The target is Rho termination factor N-terminal domain-containing protein.

Target sequence: MKVKNITNGPKGVNSVDGPVEIGPGETVDVEMSEAEVASSKRMKWFEFSGSAASASDDDQPKTAAEVLEIAKDQNVQFMTFKAAASKLLGDKTPSKKDEIIAALEDLATKP

Starting antibody Fv, with each chain numbered sequentially: VH: QVQLQQPGAELVKPGTSMKLSCKASGYTFDDYYIHWVKQRPGQGLEWIGMINAKNGNTKYNENFKSKATLTVDKSSSTAYMQFSSLTSEDSAVYYCVRRRAYVPYREPYVDYWGQGTTLTVSS VL: DIVLTQSPASLAVSLGQRATISCRASESLAFTGFIALHWYQQKPGQPPKLLIFRASNLASGIPVRFSGSGSRTDFTLTINPVEADDVATYYCHQYAEVPYTFGSGTKLEIK

The two are predicted to dock like this:
């Protein structure tokens, strides 16, 4: 999608490949998730055109924030939650729900 | 190798207009801003403005809007700063600086400075 | 305009000791994914040379005895140990908002 920085200074967006610094008045093609587009729209620094990056759930791993939302859903089994979390945390995935939640919260706060 | 070539010195009379040049080589000219910076002898640095080499868009320090006009010539990979009506207050070293308009976070931030043009405005 | 208040204006340090230079911004320089502050070294008759980019990142070819730290509005350049080659004027520079600005400079001398 195209992202225009409408401010008088560089501003950052979180692309699927990491943060990107966009110069003032510049328009850049970046891939962003719908969640990142919504978050960046609240800042009111940008004009967006085109579609947010969309991926099927089968082909793209969930973000740490999305997996944390699964933990709040009482209809989701613990093993389903742990499987989703292990795609982000890898071989070091804790066995206890509280520890998994803490690790995902740490991951979700990184830039 | 990236280079920004500037004339070493320019001597001009008050009241004239002139254009300082900054010729770029060793990189893709369109991908970068050219910034201009003023430094009077023994003084600090003042940012004049910048121009996007791809589209010609400019941003200026308000203190310089009536004094300087920034342009680019893509065909010669050259940036220009044109002065209106020079005075002795314009005597200084003027640097051009290459900076990226867009930087992915994993790439290092690098800038390149020209050697500067010493402009002397004397009657 | 964002004002950068640099201190001290001059500093005399013995060879082998630590020099600390402060830069305070009138507004936050922190954005998503980056901090819009650089440190420059300038020797007489030369253009400024980039030392530290984005507050804390060492520029290519710069010795590790230079380091930068800080967040949002308060920034520090540290030279440790100071060597004879470090005699120069040091500037902080913000590019967070037009007009971009520089600190007034800190002249480092060997005593």
């Amino acid at each position: 999608m195209k992202v225009k920085n409408i401010t008088n200074g560089p501003k950052g967006v979180n692309s699927v490949d990491g943060p990107v610094e966009i110069g003032p008045g510049e328009t850049v093609d970046v891939e962003m998730s719908e969640a990142e587009v919504a978050s960046s729209k609240r800042m009111k620094w940008f004009e967006f055109s085109g579609s947010a990056a969309s991926a099927s759930d089968d082909d793209q791993p969930k973000t740490a924030a999305e997996v944390l939302e699964i933990a709040k859903d009482q209809n989701v089994q613990f093993m389903t939650f742990k499987a989703a979390a292990s795609k982000l945390l890898g071989d070091k995935t804790p066995s206890k729900k509280d520890e998994i939640i803490a690790a995902l919260e740490d991951l979700a706060t990184k830039p | 190798q990236v280079q920004l070539q500037q004339p070493g010195a320019e001597l001009v009379k008050p009241g004239t207009s002139m254009k300082l040049s900054c010729k770029a080589s060793g990189y893709t000219f369109d991908d970068y801003y050219i910034h201009w910076v003023k430094q009077r002898p023994g003084q600090g640095l003042e940012w004049i403005g910048m121009i996007n080499a791809k589209n010609g868009n400019t941003k200026y320090n308000e203190n310089f809007k009536s004094k300087a006009t920034l342009t680019v010539d893509k065909s010669s990979s050259t940036a220009y700063m044109q002065f209106s009506s020079l005075t002795s207050e314009d005597s200084a070293v003027y640097y051009c600086v290459r900076r990226r308009a867009y930087v992915p976070y994993r790439e290092p931030y690098v800038d390149y400075w020209g050697q500067g043009t010493t402009l002397t405005v004397s009657s | 305009d964002i004002v950068l208040t640099q201190s001290p204006a001059s500093l005399a340090v013995s060879l082998g000791q630590r020099a600390t230079i402060s830069c305070r911004a009138s507004e936050s320089l922190a954005f998503t994914g980056f901090i819009a502050l650089h440190w420059y070294q300038q020797k007489p008759g030369q253009p400024p040379k980039l030392l530290i980019f984005r507050a804390s990142n060492l520029a290519s070819g710069i010795p590790v005895r230079f380091s930068g730290s800080g967040s949002r509005t308060d920034f520090t350049l540290t030279i440790n140990p100071v060597e004879a080659d470090d005699v120069a004027t040091y500037y902080c520079h913000q590019y967070a908002e037009v007009p971009y600005t520089f600190g007034s400079g800190t002249k480092l001398e060997i005593k």

All structures and outcomes here come from a prediction model, and real binding may differ.

## Variant 1: heavy 104, light 31 and 33

Heavy P104T, light F31I and light G33F together are superior to the starting sequence by the score. In CDR-L1, light G33 only grazes target P19, whereas F33 lies against target G12, V13, N14 and P19. Light I31 keeps the contact with target K11 and adds P10. Heavy 104, in CDR-H3, stays at the edge of target P19.

The newly covered surface is a plausible source of the gain, although this variant cannot separate the three replacements. It becomes the parent sequence.

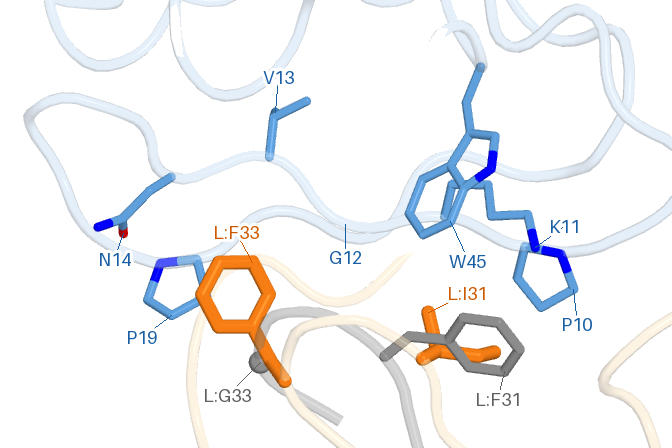
Light F31I and G33F near target P10 to N14 and P19, with old side chains in gray, new ones in orange and target residues in blue. The close-ups each come from a single predicted structure, whose polar contacts are dashed; some don't hold up in repeat predictions, and the text doesn't count them.

## Variant 2: heavy 105

Heavy Y105P is predicted to be beneficial. The tyrosine in the parent sequence only brushes target D17 and P19, while proline settles against G18 and P19. Its compact ring may fit this turn better and stiffen CDR-H3. Elsewhere, heavy Y33 and K59 regain hydrogen bonds to the target as heavy N55 and N57 lose theirs. The proline is carried forward.

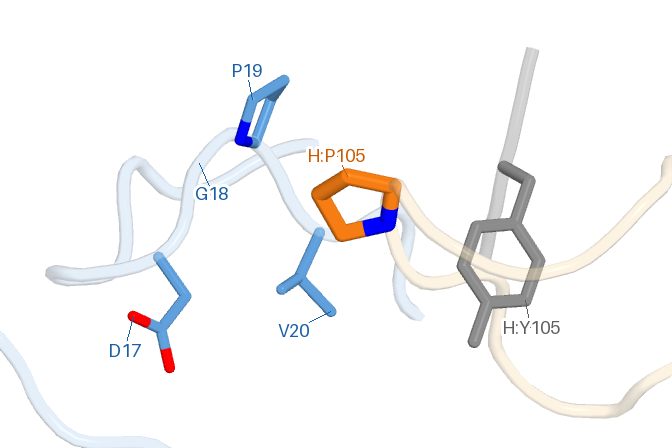
Heavy Y105P beside target D17, G18, P19 and V20.

## Variant 3: heavy 52, light 31 and 97

With heavy N52L, light I31T and light E97P, the model finds binding less likely. Leucine cannot reproduce the hydrogen bond from heavy N52 to target E26, and heavy Y33 also loses hold of that glutamate, though heavy K54 gains a salt bridge to it. The smaller, more polar light T31 gives up packing against target P10 and K11. Light 97 remains peripheral. Either loss could matter, and the parent sequence is retained.

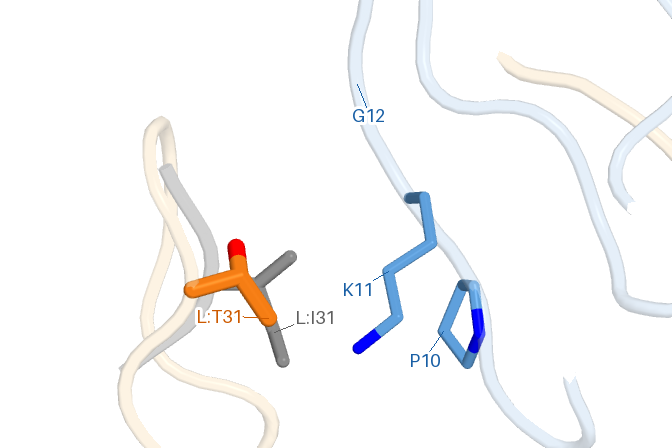
Light I31T next to target P10, K11 and G12.

## Variant 4: heavy 103

Heavy V103R is inferior by the score and is dropped. Valine rests against target E21 and pairs with it through a backbone hydrogen bond. Arginine might seem a natural partner for glutamate, but it loses both contacts and only skims target P19. The backbone pairing appears more valuable here than an opposite charge.

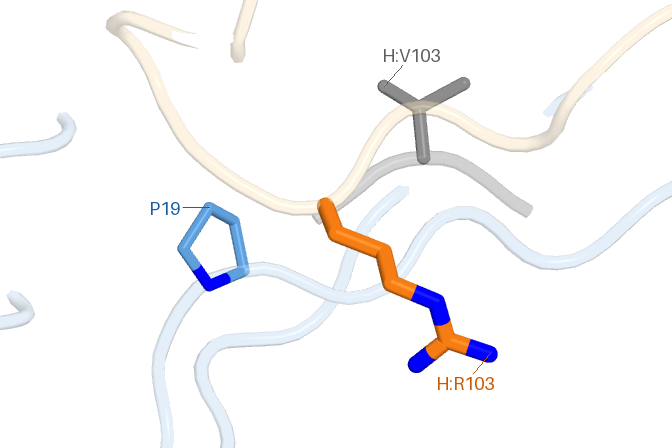
Heavy V103R near target P19, with the old binder superimposed on the new pose.

## Variant 5: light 33

Light F33G is predicted to be strongly deleterious. Removing the ring uncovers target G12, V13 and N14 and leaves only a faint contact with P19. New contacts from light T32 and Y95 do not compensate. This single reversal shows that the phenylalanine matters in the model, probably by covering the target's strand, so it stays.

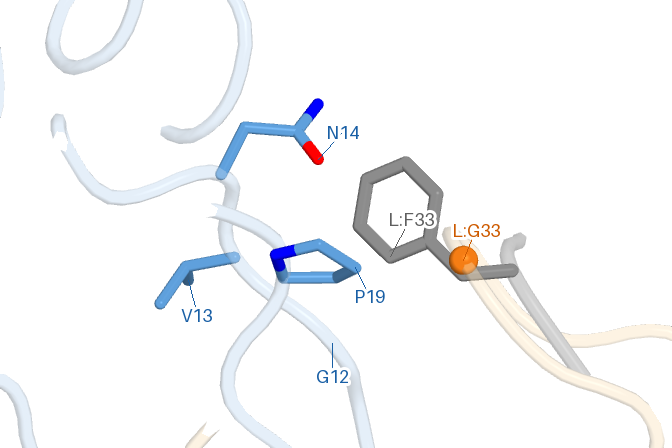
Light F33G opposite target G12, V13, N14 and P19.

## Variant 6: heavy 33 and 108

The pair heavy Y33S and P108Y is more likely to bind, by the model. In CDR-H1, serine keeps a hydrogen bond to target E26 but gives up tyrosine's packing on P24 and E26 and its bond to the P24 backbone. Heavy 108 has no stable target contact before or after. The contacts do not explain the gain, and both replacements enter the parent sequence.

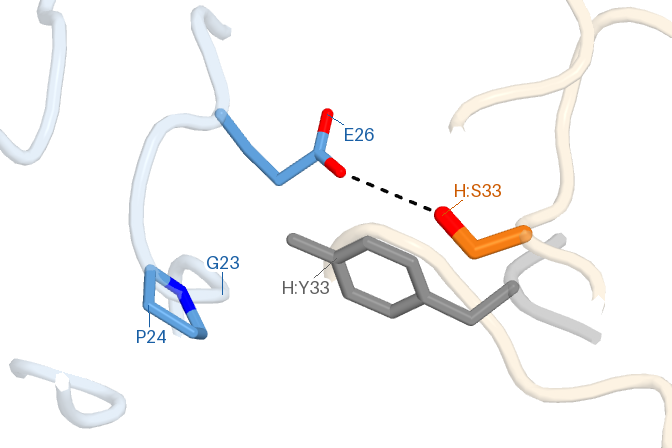
Heavy Y33S near target G23, P24 and E26.

## Variant 7: heavy 103, light 31 and 33

Combining heavy V103Y with light I31F and F33G gives a variant that is inferior by the score. Heavy Y103 preserves the backbone bond and packing with target E21, and light F31 still meets target K11. Glycine at light 33, however, gives up packing on target G12 and P19 to E21. Given variant 5, the missing ring is the likeliest cause. None of the three is kept.

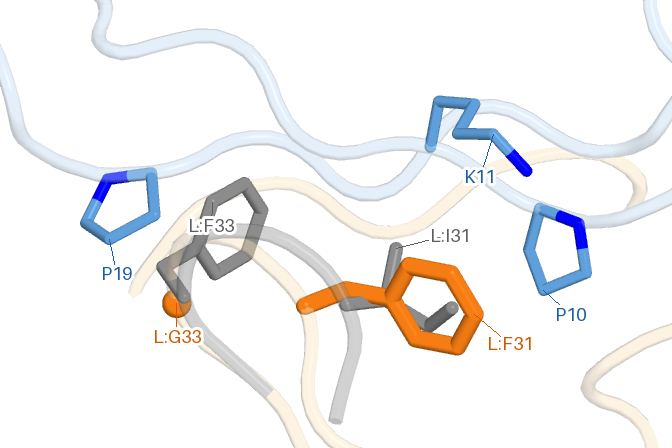
Light F33G and I31F near target P10, K11 and P19, with the old binder superimposed on the new pose.

## Variant 8: light 98

Light V98I is predicted to be about neutral. Both of these CDR-L3 residues lie against target N8 and form a backbone hydrogen bond with it. The longer isoleucine also reaches target P24, but heavy K59 loses its contacts with N8 and P24, so the changes may cancel. Valine remains.

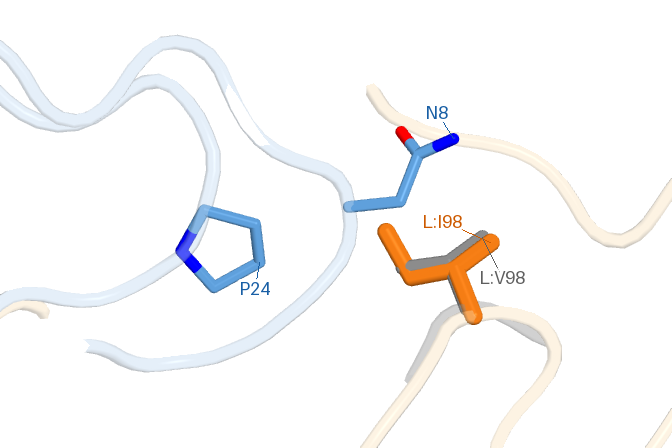
Light V98I with target N8 and P24.

## Variant 9: heavy 103 to 105

By the model, heavy V103I, T104P and P105Y make binding much less likely. Heavy I103 keeps the backbone bond to target E21 but not the packing. P104 loosens the contact that threonine makes with target V20, and Y105 gains a backbone bond to target P19 while leaving G18. Heavy R106 also trades its salt bridge with target D17 for a bond to that residue's backbone.

Moving the proline may reshape the loop unfavorably, consistent with variant 2. The parent sequence stands.

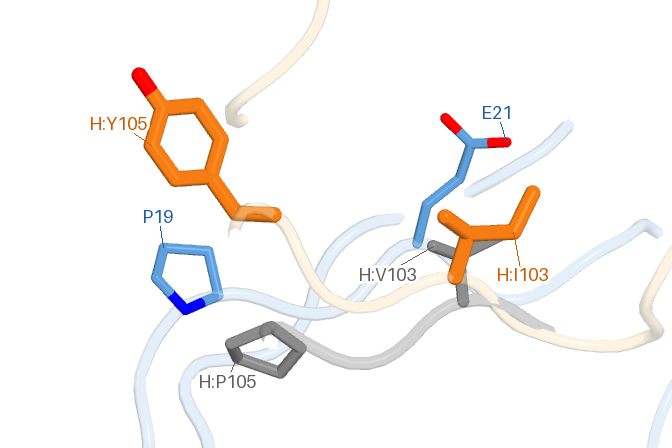
Heavy P105Y and V103I near target P19 and E21, with the old binder superimposed on the new pose.

## Variant 10: light 34

Light F34K proves far inferior by the score. Phenylalanine sits against target P10 and E21, whereas with lysine the model cannot place the antibody reliably. A flexible, charged chain is probably a poor substitute for a broad nonpolar ring, even beside a glutamate. F34 is retained.

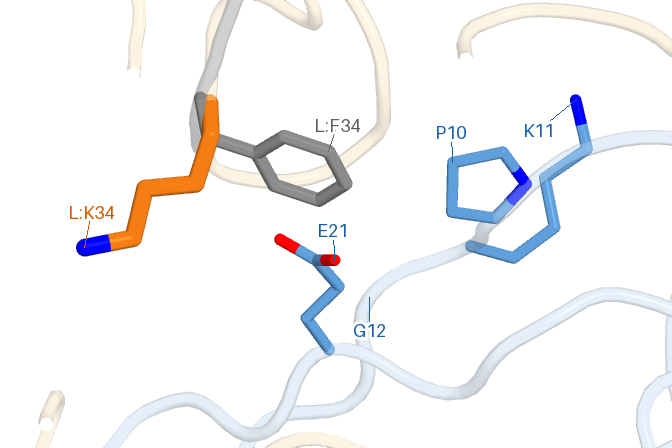
Light F34K near target P10, K11, G12 and E21, with the variant superimposed on the earlier design's pose.

## Variant 11: light 32 and 95

Together, light T32L and Y95D are predicted to be highly deleterious. In the parent sequence, light T32 lightly meets target G12 and W45, and light Y95 rests on target P10. The variant has no dependable binding pose. Aspartate removes a ring and brings negative charge near target E21, while leucine may crowd its site, but their effects cannot be separated. Both are discarded.

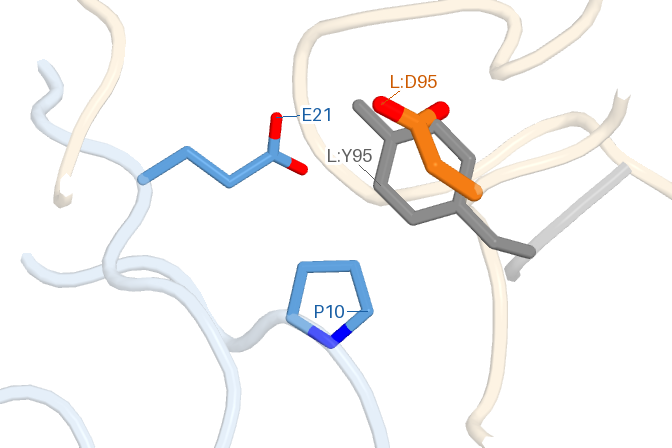
Light Y95D near target P10 and E21.

## Variant 12: heavy 102, light 32 and 100

Heavy Y102S, light T32A and light Y100F yield a variant that is superior by the score. Heavy S102 exchanges tyrosine's packing on target V28 for a hydrogen bond to the G23 backbone. Light A32 nestles against target G12 and W45, and light F100 now meets target P10. Heavy S33 loses its bond to target E26, and heavy R106 its salt bridge to D17.

Smaller side chains may allow a closer fit, though no single replacement can be credited. All three are carried forward.

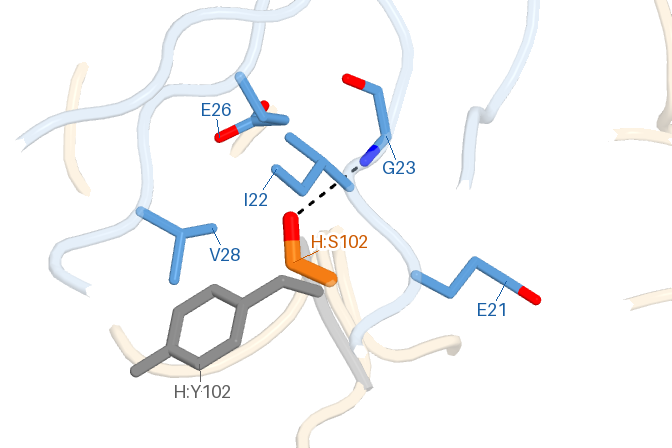
Heavy Y102S near target E21, I22, G23, E26 and V28.

## Variant 13: heavy 102 and 103, light 100

Heavy S102Y, heavy V103Y and light F100Y leave the predicted likelihood of binding about the same. Heavy Y102 returns to target V28 at the expense of the G23 bond. Heavy Y103 keeps the backbone pairing with target E21 and adds packing, and light Y100 still contacts target P10.

Light A32 is retained here, which hints that it helped variant 12, although heavy Y103 could be offsetting a loss. The parent sequence is unchanged.

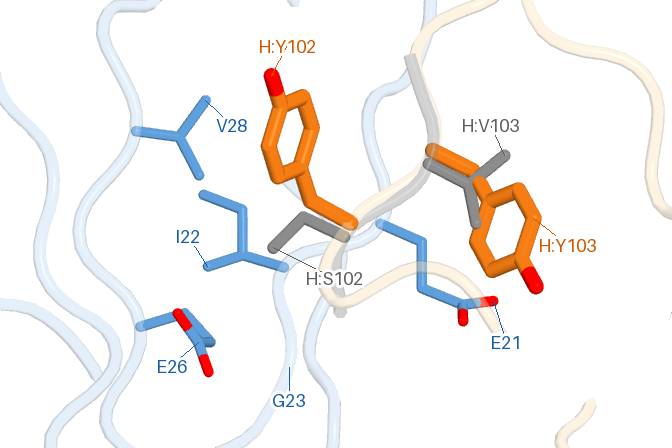
Heavy S102Y and V103Y near target E21, I22, G23, E26 and V28.

## Variant 14: heavy 59, light 54

The model rates heavy K59G with light R54N as less likely to bind. Glycine removes the lysine's hydrogen bond to target N8 and its packing on P24. The shorter, neutral asparagine cannot keep the salt bridge from light R54 to target E21. New hydrogen bonds from heavy N55 and N57 apparently fall short of making up for these losses, and neither replacement is adopted.

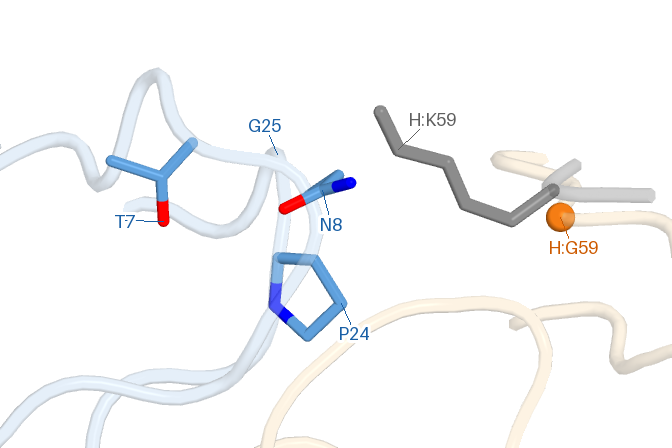
Heavy K59G near target T7, N8, P24 and G25.

## What the predictions favor

Variant 12 is the best overall, far superior to the start by the score, with a moderately confident predicted interface. It carries heavy Y33S, Y102S, P104T, Y105P and P108Y, and light F31I, T32A, G33F and Y100F.

Final sequence: VH: QVQLQQPGAELVKPGTSMKLSCKASGYTFDDYSIHWVKQRPGQGLEWIGMINAKNGNTKYNENFKSKATLTVDKSSSTAYMQFSSLTSEDSAVYYCVRRRASVTPREYYVDYWGQGTTLTVSS VL: DIVLTQSPASLAVSLGQRATISCRASESLAIAFFIALHWYQQKPGQPPKLLIFRASNLASGIPVRFSGSGSRTDFTLTINPVEADDVATYYCHQYAEVPFTFGSGTKLEIK

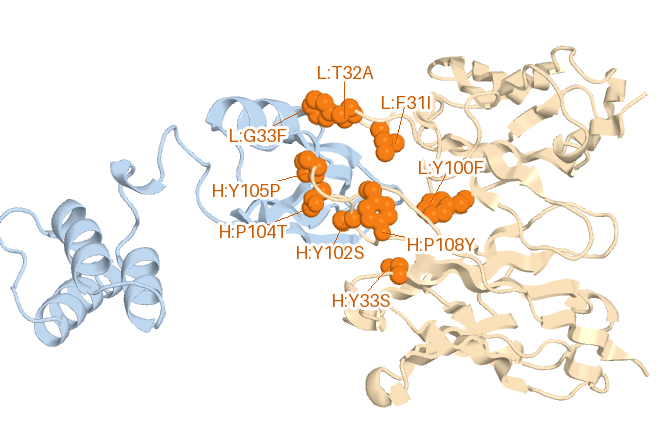
The final complex, with the target in pale blue, the binder in pale orange and side chains that differ from the start as orange spheres.

The predictions favor nonpolar cover over target P10 to N14 and P19 to E21. The aromatic rings of light F33 and F34 have the clearest support. Light I31, a small residue at light 32 and the ring of light Y95 also appear suitable, though they were tested only in combinations.

In CDR-H3, the model favors proline at heavy 105 against target G18 and P19, and a residue at heavy 103, such as valine or tyrosine, that preserves backbone pairing with target E21. Light 98 accepts valine or isoleucine against target N8. The polar pairs that seem worth keeping are heavy N52 with target E26, heavy K59 with target N8, and light R54 with target E21.

The predictions argue against glycine at light 33, against stripping out those polar partners, and against placing a positive charge at heavy 103 or light 34 simply because target E21 is close.